Researcher: The target is bacterial 5-oxopent-3-ene-1,2,5-tricarboxylate decarboxylase/2-hydroxyhepta-2,4-diene-1,7-dioate isomerase.

Target sequence: MTEYRRILLDGAVVEVTRDGDELYAPDGRSVKLDGAVHLPPCEPSKIIAVHLNHRSRVEEFQARLPAAPTYFHKPTSALNAHGGAVVRPEGCRWLNYEGEVAIVIGRTCRNIAPDEAGDHIRGYTIANDYGLHDFRDTDAGSMLRVKGSDTLCPLGPGLVTDWDFRGRTLTTRVNGEVKQRGSTDEMEWDMHYLVADIARTITLHPGDVLLSGTPANSRPVQPGDVVEVEVDGLGVLRNHIVSGPKGIRSDVGAQPTESEEVRSTALGGDWEFRGIRPPRR

Starting minibinder: MSKYEEFLKEVSKYVNPSIVDSLDRSEIFKEGLDGDELAEKIAELLKAGEMSEEEFEKELEEIAEKLKKAGVPEQVVKIYKLLIKRKVKELLE

Structure prediction before any mutation:
């Protein structure tokens, strides 16, 4: 396994390899891991995320899974890095974390079988699939503002090659307190399946990112919160929430809302759902 | 274009633009971040032997603490320090 990071080194973005507390550039320079300025570990042309995939999250919503995965898109303008700020605009209040494993494509992929997916994957990283649920009512199912607003897709801290996604623990902490805990073994559709399914009609290019789903207990955060997502063998993705003082312009477009749909989505298992319910055992 | 606006454009190459917008653009942040002028002054002092490398680092840390107290995200503070160091190095060549 090799861990790559993209950092700002002497005013330029450099891809480095990690060894313990040191980061090594190809030209032989080394820097300490602590204090390094990170960029996202890849440059996707697209970011695609699965809806419900973890059993605990399906159960939390009392949802009925469809026969196959469904997806949404996060524009690449949402991309953010380890150590970056996540912006909650003033006037919004329903910004949720979602810790997820991210798949990074390494070779162009189109119309492949699931057992071929491993040959097209460069490696894995951590994502936080933030949702700004204030726009859930007005997105009319597209999830575009909810999931695609600026800063809402941190990726990092690095990219790990030859990492086996099976049997891995994911833990999300807010201000040091555990909020999510799940396992990659809880996924209804594993990461190879997701690659193959998406690639049936959407060409995946090197650097493209697929988000594999989050476990139960996604909840709102507020400015000043520190959010960390830890995955066994991938490290810890850390971000902090800041206020966006410009807010949401009132003279154009849809305004934030907090309907029952917004609150039920943001509060998850602490709220009664309408819609998809889990299959009964 | 003000030197402040030039700094924000440079930082925006490395962070999501909305992070820069979150800076509230406070007067202390705007007045304290003339990176080119600061780098020019520091380079002159280093060339003249009137400032050591250790004193340069101390000056940057003092500025960084002021920026953190003014609410500048830590990532942006770190980038600011690196950009100043880069400009000083360029002026010394």
């Amino acid at each position: 396994m090799t861990e790559y990071r993209r950092i700002l080194l002497d005013g330029a973005v450099v891809e480095v390899t990690r060894d313990g507390d040191e980061l090594y550039a190809p030209d032989g320079r080394s820097v300490k891991l602590d204090g390094a300025v990170h960029l996202p570990p890849c440059e996707p042309s697209k970011i695609i995320a699965v809806h419900l995939n973890h059993r605990s999250r399906v159960e939390e919503f009392q949802a009925r899974l469809p026969a196959a995965p469904t997806y949404f898109h996060k524009p690449t303008s949402a991309l953010n890095a380890h150590g970056g700020a996540v912006v909650r605009p003033e006037g919004c209040r329903w910004l949720n974390y979602e810790g997820e494993v991210a798949i990074v494509i390494g070779r162009t992929c189109r119309n492949i079988a699931p057992d071929e997916a491993g040959d097209h994957i460069r490696g894995y990283t951590i994502a936080n699939d933030y949702g700004l649920h204030d726009f859930r009512d007005t997105d009319a199912g597209s999830m575009l503002r909810v999931k695609g607003s600026d800063t809402l897709c941190p990726l990092g801290p690095g990219l790990v090659t030859d990492w086996d996604f099976r049997g891995r623990t994911l833990t999300t902490r807010v201000n040091g307190e555990v909020k999510q805990r799940g396992s990659t073994d809880e996924m209804e559709w594993d990461m190879h399946y997701l690659v193959a399914d998406i690639a049936r009609t959407i060409t995946l290019h090197p650097g493209d990112v697929l988000l594999s789903g989050t476990p139960a207990n996604s909840r709102p955060v507020q400015p000043g919160d520190v959010v960390e997502v830890e995955v066994d063998g991938l490290g810890v993705l850390r971000n902090h929430i800041v206020s966006g003082p410009k807010g949401i312009r009132s003279d154009v477009g849809a305004q934030p809302t907090e309907s029952e749909e917004v609150r039920s989505t943001a509060l998850g298992g602490d709220w009664e759902f309408r819609g998809i319910r889990p299959p009964r055992r | 274009m003000s030197k402040y606006e030039e700094f924000l454009k440079e930082v925006s190459k490395y962070v999501n633009p909305s992070i820069v917008d979150s800076l509230d653009r406070s007067e202390i942040f705007k007045e304290g971040l003339d990176g080119d002028e600061l780098a020019e002054k520091i380079a002159e002092l280093l060339k003249a032997g009137e400032m050591s490398e250790e004193e340069f680092e101390k000056e940057l840390e003092e500025i960084a603490e002021k920026l953190k107290k003014a609410g500048v995200p830590e990532q942006v503070v770190k980038i600011y320090k690196l950009l100043i160091k880069r400009k000083v190095k360029e002026l010394l060549e």

Every structure and binding outcome here is predicted, not measured. What do the binder substitutions Y14F and L82V do?

Modeller: Predicted affinity is higher, and this variant becomes the current lead. In helix 1, F14 keeps tyrosine's packing against target L8 and V13 but gives up its hydrogen bond to the G11 backbone. In helix 6, the shorter V82 still touches target L8 but loses V37. Lost contacts don't explain a gain, and neither substitution can be credited alone.

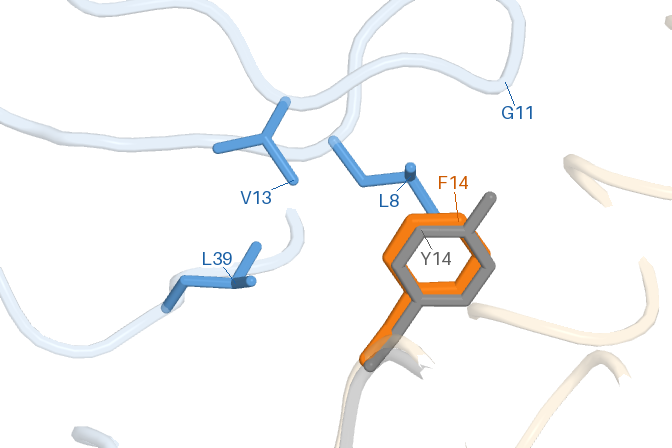
Y14F near target L8, G11, V13 and L39, with the old side chain gray, the new one orange and target residues blue. These views use one predicted model apiece and draw its polar contacts as dashes; the text goes by what most predictions agree on, which may be fewer bonds.

Researcher: What about F14H with N16D?

Modeller: Predicted affinity is far lower, with no reliable binding arrangement. Histidine is more polar than the phenylalanine resting on target L8 and V13. Binder N16, in a loop, hydrogen-bonds to the backbone of target S77 and L79, and aspartate lacks its donor group. Either change could be responsible.

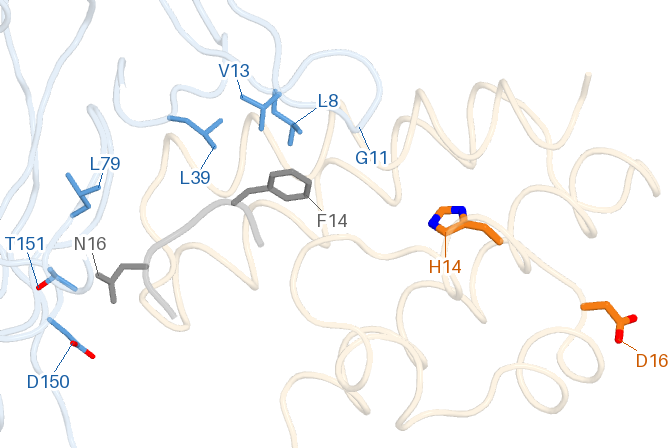
F14H and N16D with target L8, V13, L79, D150 and T151.

Researcher: And S22Q with R86K?

Modeller: The pair has higher predicted affinity and is carried forward. In helix 2, S22 only grazes the target around G244, whereas the longer glutamine packs against that residue. The backbone of binder D21 also gains a hydrogen bond to target K246. In helix 6, K86 still touches target G11 but loses arginine's hydrogen bond. Closer contact along helix 2 may account for the gain, though the pair isn't separated.

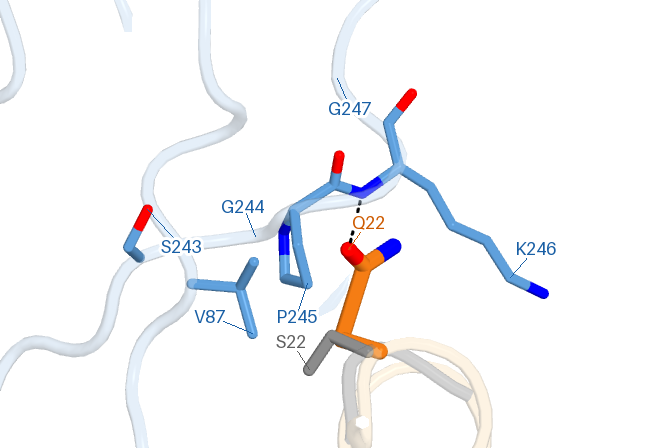
S22Q beside target V87 and S243 through G247.

Researcher: How does L23M fare?

Modeller: Predicted affinity is essentially unchanged, so the current lead stays. Neither hydrophobic side chain touches the target consistently at this helix 2 position. Binder Q22 picks up contact with target P245, without evident benefit.

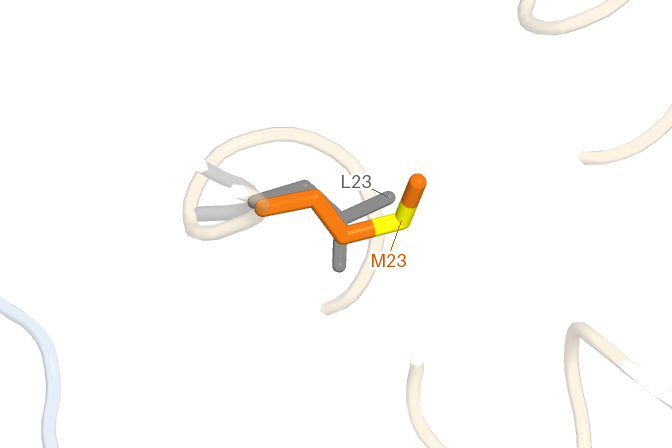
L23M, with no target residue close enough to draw.

Researcher: What happens with F14M?

Modeller: This gives far lower predicted affinity, and the binder finds no convincing placement. Methionine is hydrophobic but flexible, and lacks the flat ring that lies against target L8 and V13. Since tyrosine also packs there, I infer that the patch prefers a large aromatic ring.

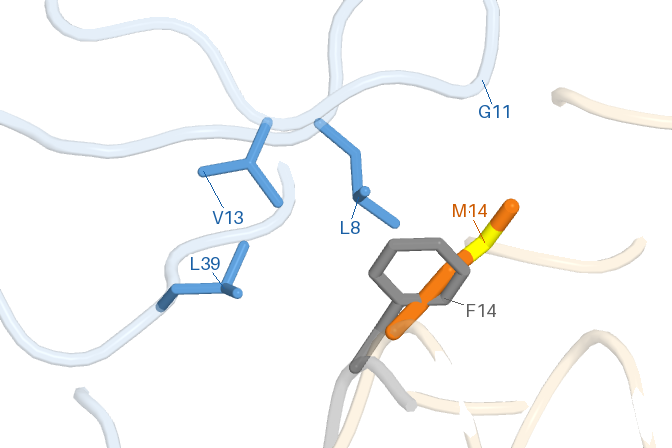
F14M near target L8, G11, V13 and L39.

Researcher: What about Q22A together with Q75N?

Modeller: Predicted affinity is lower. Alanine only brushes the target where Q22 packs on G244, and binder D21 loses its backbone hydrogen bond to target K246. In helix 6, N75 keeps the contact with target G83. The visible losses point toward position 22, but the shorter amide at 75 may contribute.

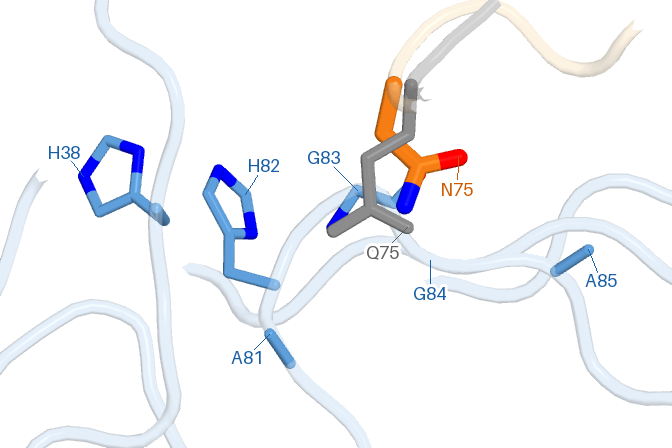
Q75N beside target H38 and A81 through A85.

Researcher: And S18N with Q75W?

Modeller: Predicted affinity is much lower, with no dependable model of the complex. In this lead, S18 in helix 2 hydrogen-bonds to target D150, and Q75 lies against target G83. Both replacements are larger, tryptophan especially, so crowding at either site is plausible.

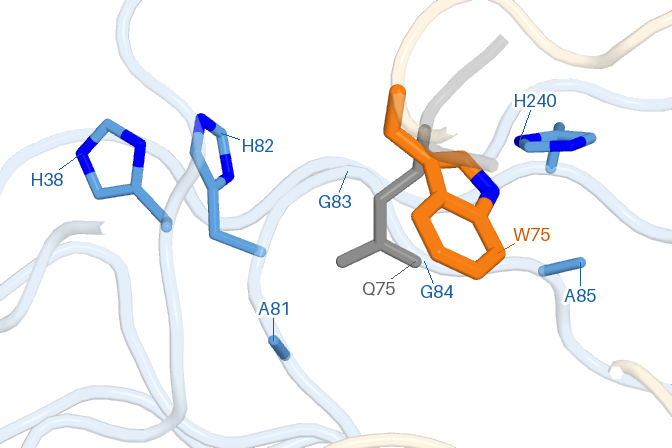
Q75W with target H38, A81 through A85, and H240.

Researcher: What do D21T and K78Q do?

Modeller: They leave predicted affinity lower. T21 keeps the hydrogen bond to target K246, which uses the binder's backbone, but removes a negative charge near that lysine. In helix 6, Q78 scarcely reaches target V37, where lysine's long aliphatic stem packs. Either loss could matter.

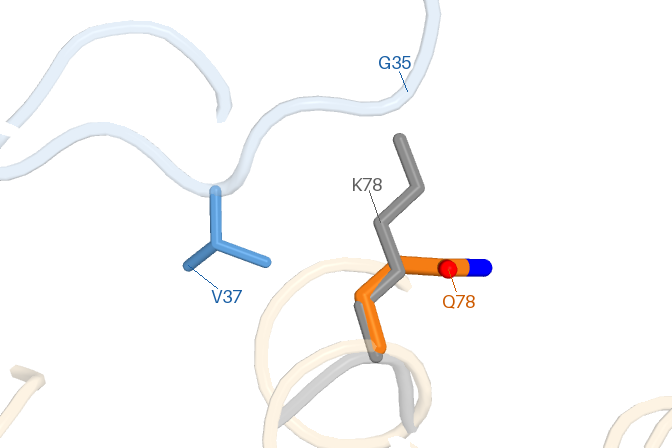
K78Q near target G35 and V37.

Researcher: How about I19E with K78W?

Modeller: Here predicted affinity is far lower, and no trustworthy docking emerges. I19, in helix 2, packs on target A85 and T151, and glutamate would bring charge into that contact. Tryptophan may also be too bulky beside target V37. Their effects can't be told apart.

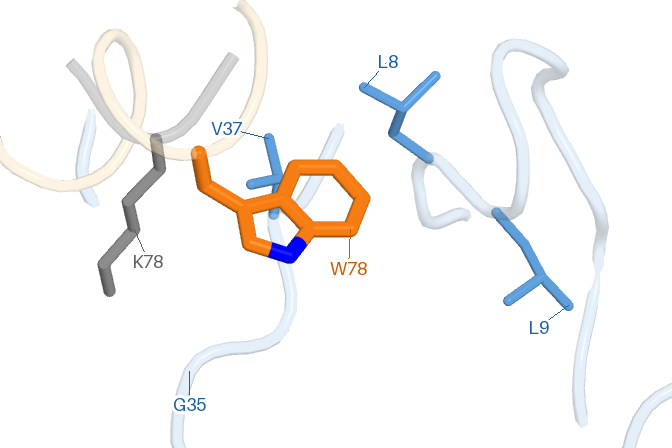
K78W with target L8, L9, G35 and V37.

Researcher: What does R25L do?

Modeller: Predicted affinity is higher, making this the current lead. Neither arginine nor leucine makes lasting contact with the target from this spot in helix 3, so direct contacts don't explain it. An effect on the binder's own shape is possible.

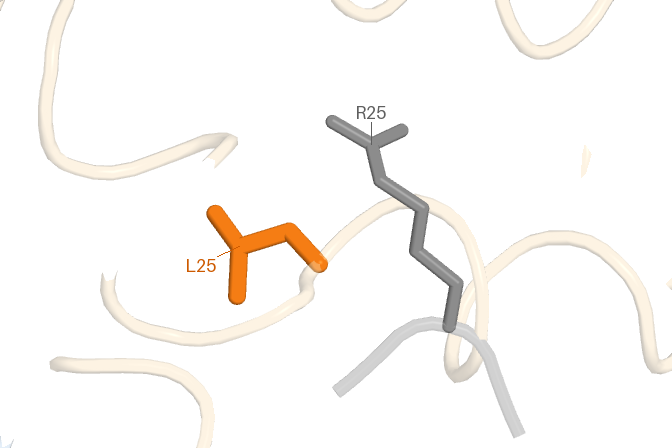
R25L in superimposed binders, with no target residue close enough to draw.

Researcher: And Q22L with Q75R?

Modeller: That combination has lower predicted affinity. In the current lead, Q22 packs on target V87, while Q75 hydrogen-bonds to the backbone of target H38 and H82. L22 moves to V242 and P245, and R75 keeps the H38 bond but loses H82. Binder N16 and S18 gain contacts with target D150, and D21 packs on K246, apparently without compensating.

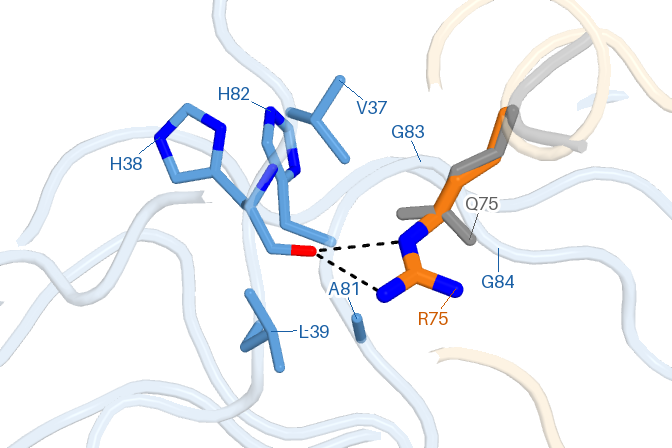
Q75R among target V37 through L39 and A81 through G84.

Researcher: What about F14I with L23T?

Modeller: Predicted affinity is far lower. The branched I14 keeps target L8 but trades V13 for L39. L23 packs on target V87 and V242 in this lead, and the smaller, polar threonine loses that contact. Binder P73 also leaves target A85, and K86 leaves G11. A new salt bridge from binder K89 to target D10 doesn't rescue the variant, perhaps because both substitutions disturb hydrophobic packing.

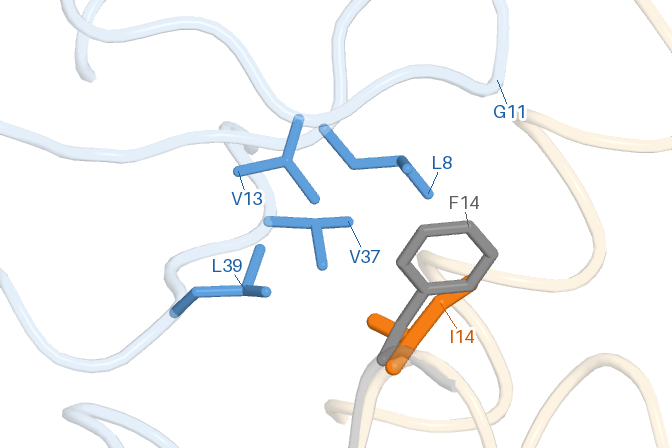
F14I with target L8, G11, V13, V37 and L39.

Researcher: How do N16H and K86R fare?

Modeller: The variant shows lower predicted affinity. H16 still hydrogen-bonds to the target's S77 backbone, but swaps the L79 bond for T151 and touches D150. R86 keeps target D10 but loses G11. Asparagine's compact amide may suit this backbone better, though the return to arginine could also be the cost.

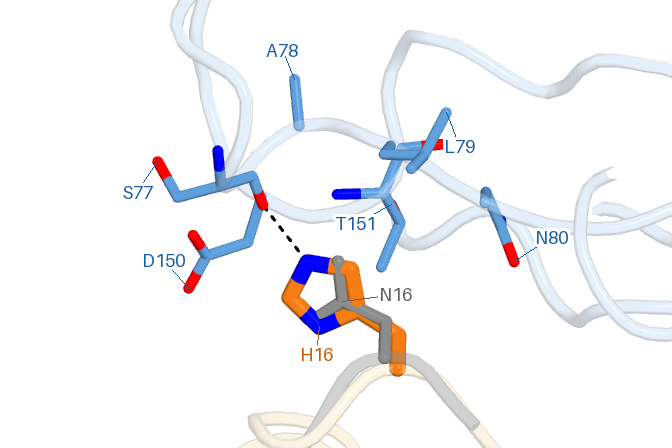
N16H beside target S77 through N80, D150 and T151.

Researcher: And L23G?

Modeller: Predicted affinity is much lower. Glycine has no side chain to pack on target V87 and V242, and it tends to destabilize helices. Farther away, binder P73 loses target A85, and Q75 loses G83 and the H38 hydrogen bond, despite gains at S18 and D21. Since methionine is tolerated in an earlier lead, a sizeable hydrophobic residue here probably helps seat the binder.

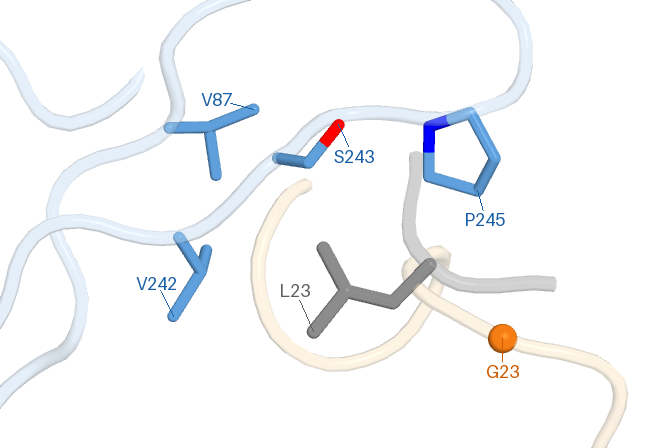
L23G near target V87, V242, S243 and P245.

Researcher: What happens with I19Q?

Modeller: It gives lower predicted affinity. Glutamine replaces isoleucine's packing on target T151 with hydrogen bonds to N80 and the A85 backbone. Meanwhile, binder N16 loses its bond to target L79, D21 its salt bridge to K246, and Q22 its contact with V87. The new polar bonds seem to come at the expense of the neighbours' fit.

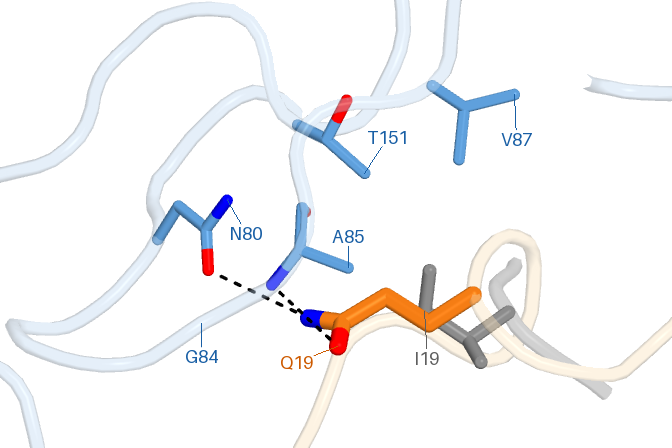
I19Q with target N80, G84, A85, V87 and T151.

Researcher: What about D24W?

Modeller: Predicted affinity is far lower. Binder D24, in a loop, lies against target K246, whereas tryptophan makes no persistent target contact, and Q22 loses target V87. Losing a negative charge beside the lysine, or distorting the loop with a bulky ring, could explain it.

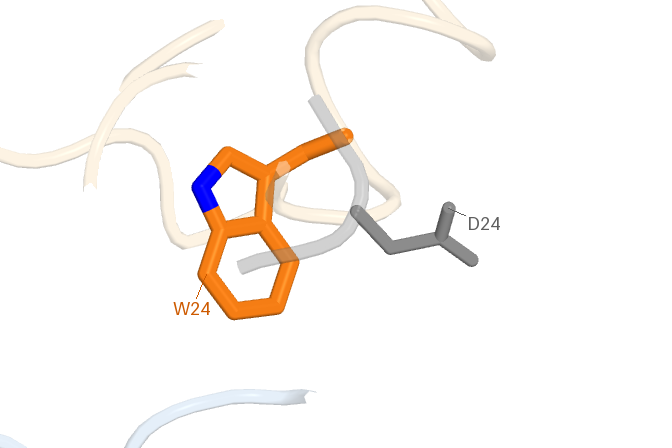
D24W in superimposed binders, with no target residue close enough to draw.

Researcher: Which design is best overall?

Modeller: The one carrying Y14F, S22Q, R25L, L82V and R86K. Its predicted affinity is far higher than the starting design's, and its interface is modelled with confidence.

Final sequence: MSKYEEFLKEVSKFVNPSIVDQLDLSEIFKEGLDGDELAEKIAELLKAGEMSEEEFEKELEEIAEKLKKAGVPEQVVKIYKVLIKKKVKELLE

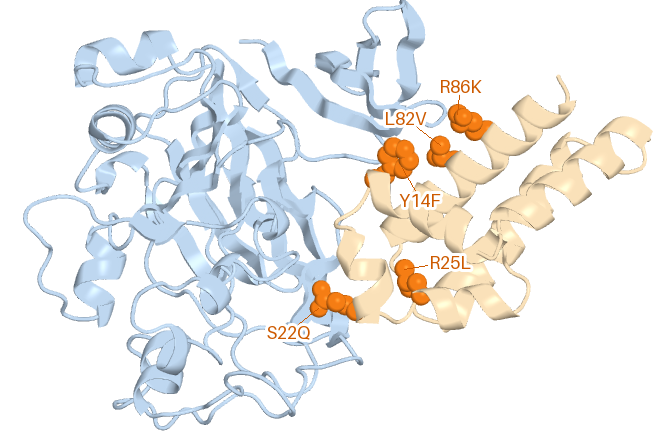
The final complex, with the target pale blue, the binder pale orange and side chains that differ from the start as orange spheres.

Researcher: What does this target want from a binder?

Modeller: The predictions favor hydrophobic cover for target L8, V13 and V37, supplied by an aromatic F14 along with I79, V82 and the stem of K78. They also favor hydrophobic side chains at binder 19, against target T151, and at 23, against V87 and V242. Leucine is preferred to arginine at 25, away from the interface.

The favored polar residues are amides at binder 16 and 75 that hydrogen-bond to the target's backbone, and aspartates at 21 and 24 beside target K246. A small S18 sits by target D150, Q22 by V87, and K86 by D10 and G11. Many of these preferences rest on paired substitutions, so they are tentative.

The clearest things to avoid are methionine at 14, glutamine at 19, glycine at 23 and tryptophan at 24. Tryptophan at 75 or 78 is suspect too. An added hydrogen bond or salt bridge is no guarantee of higher predicted affinity when the surrounding packing is lost.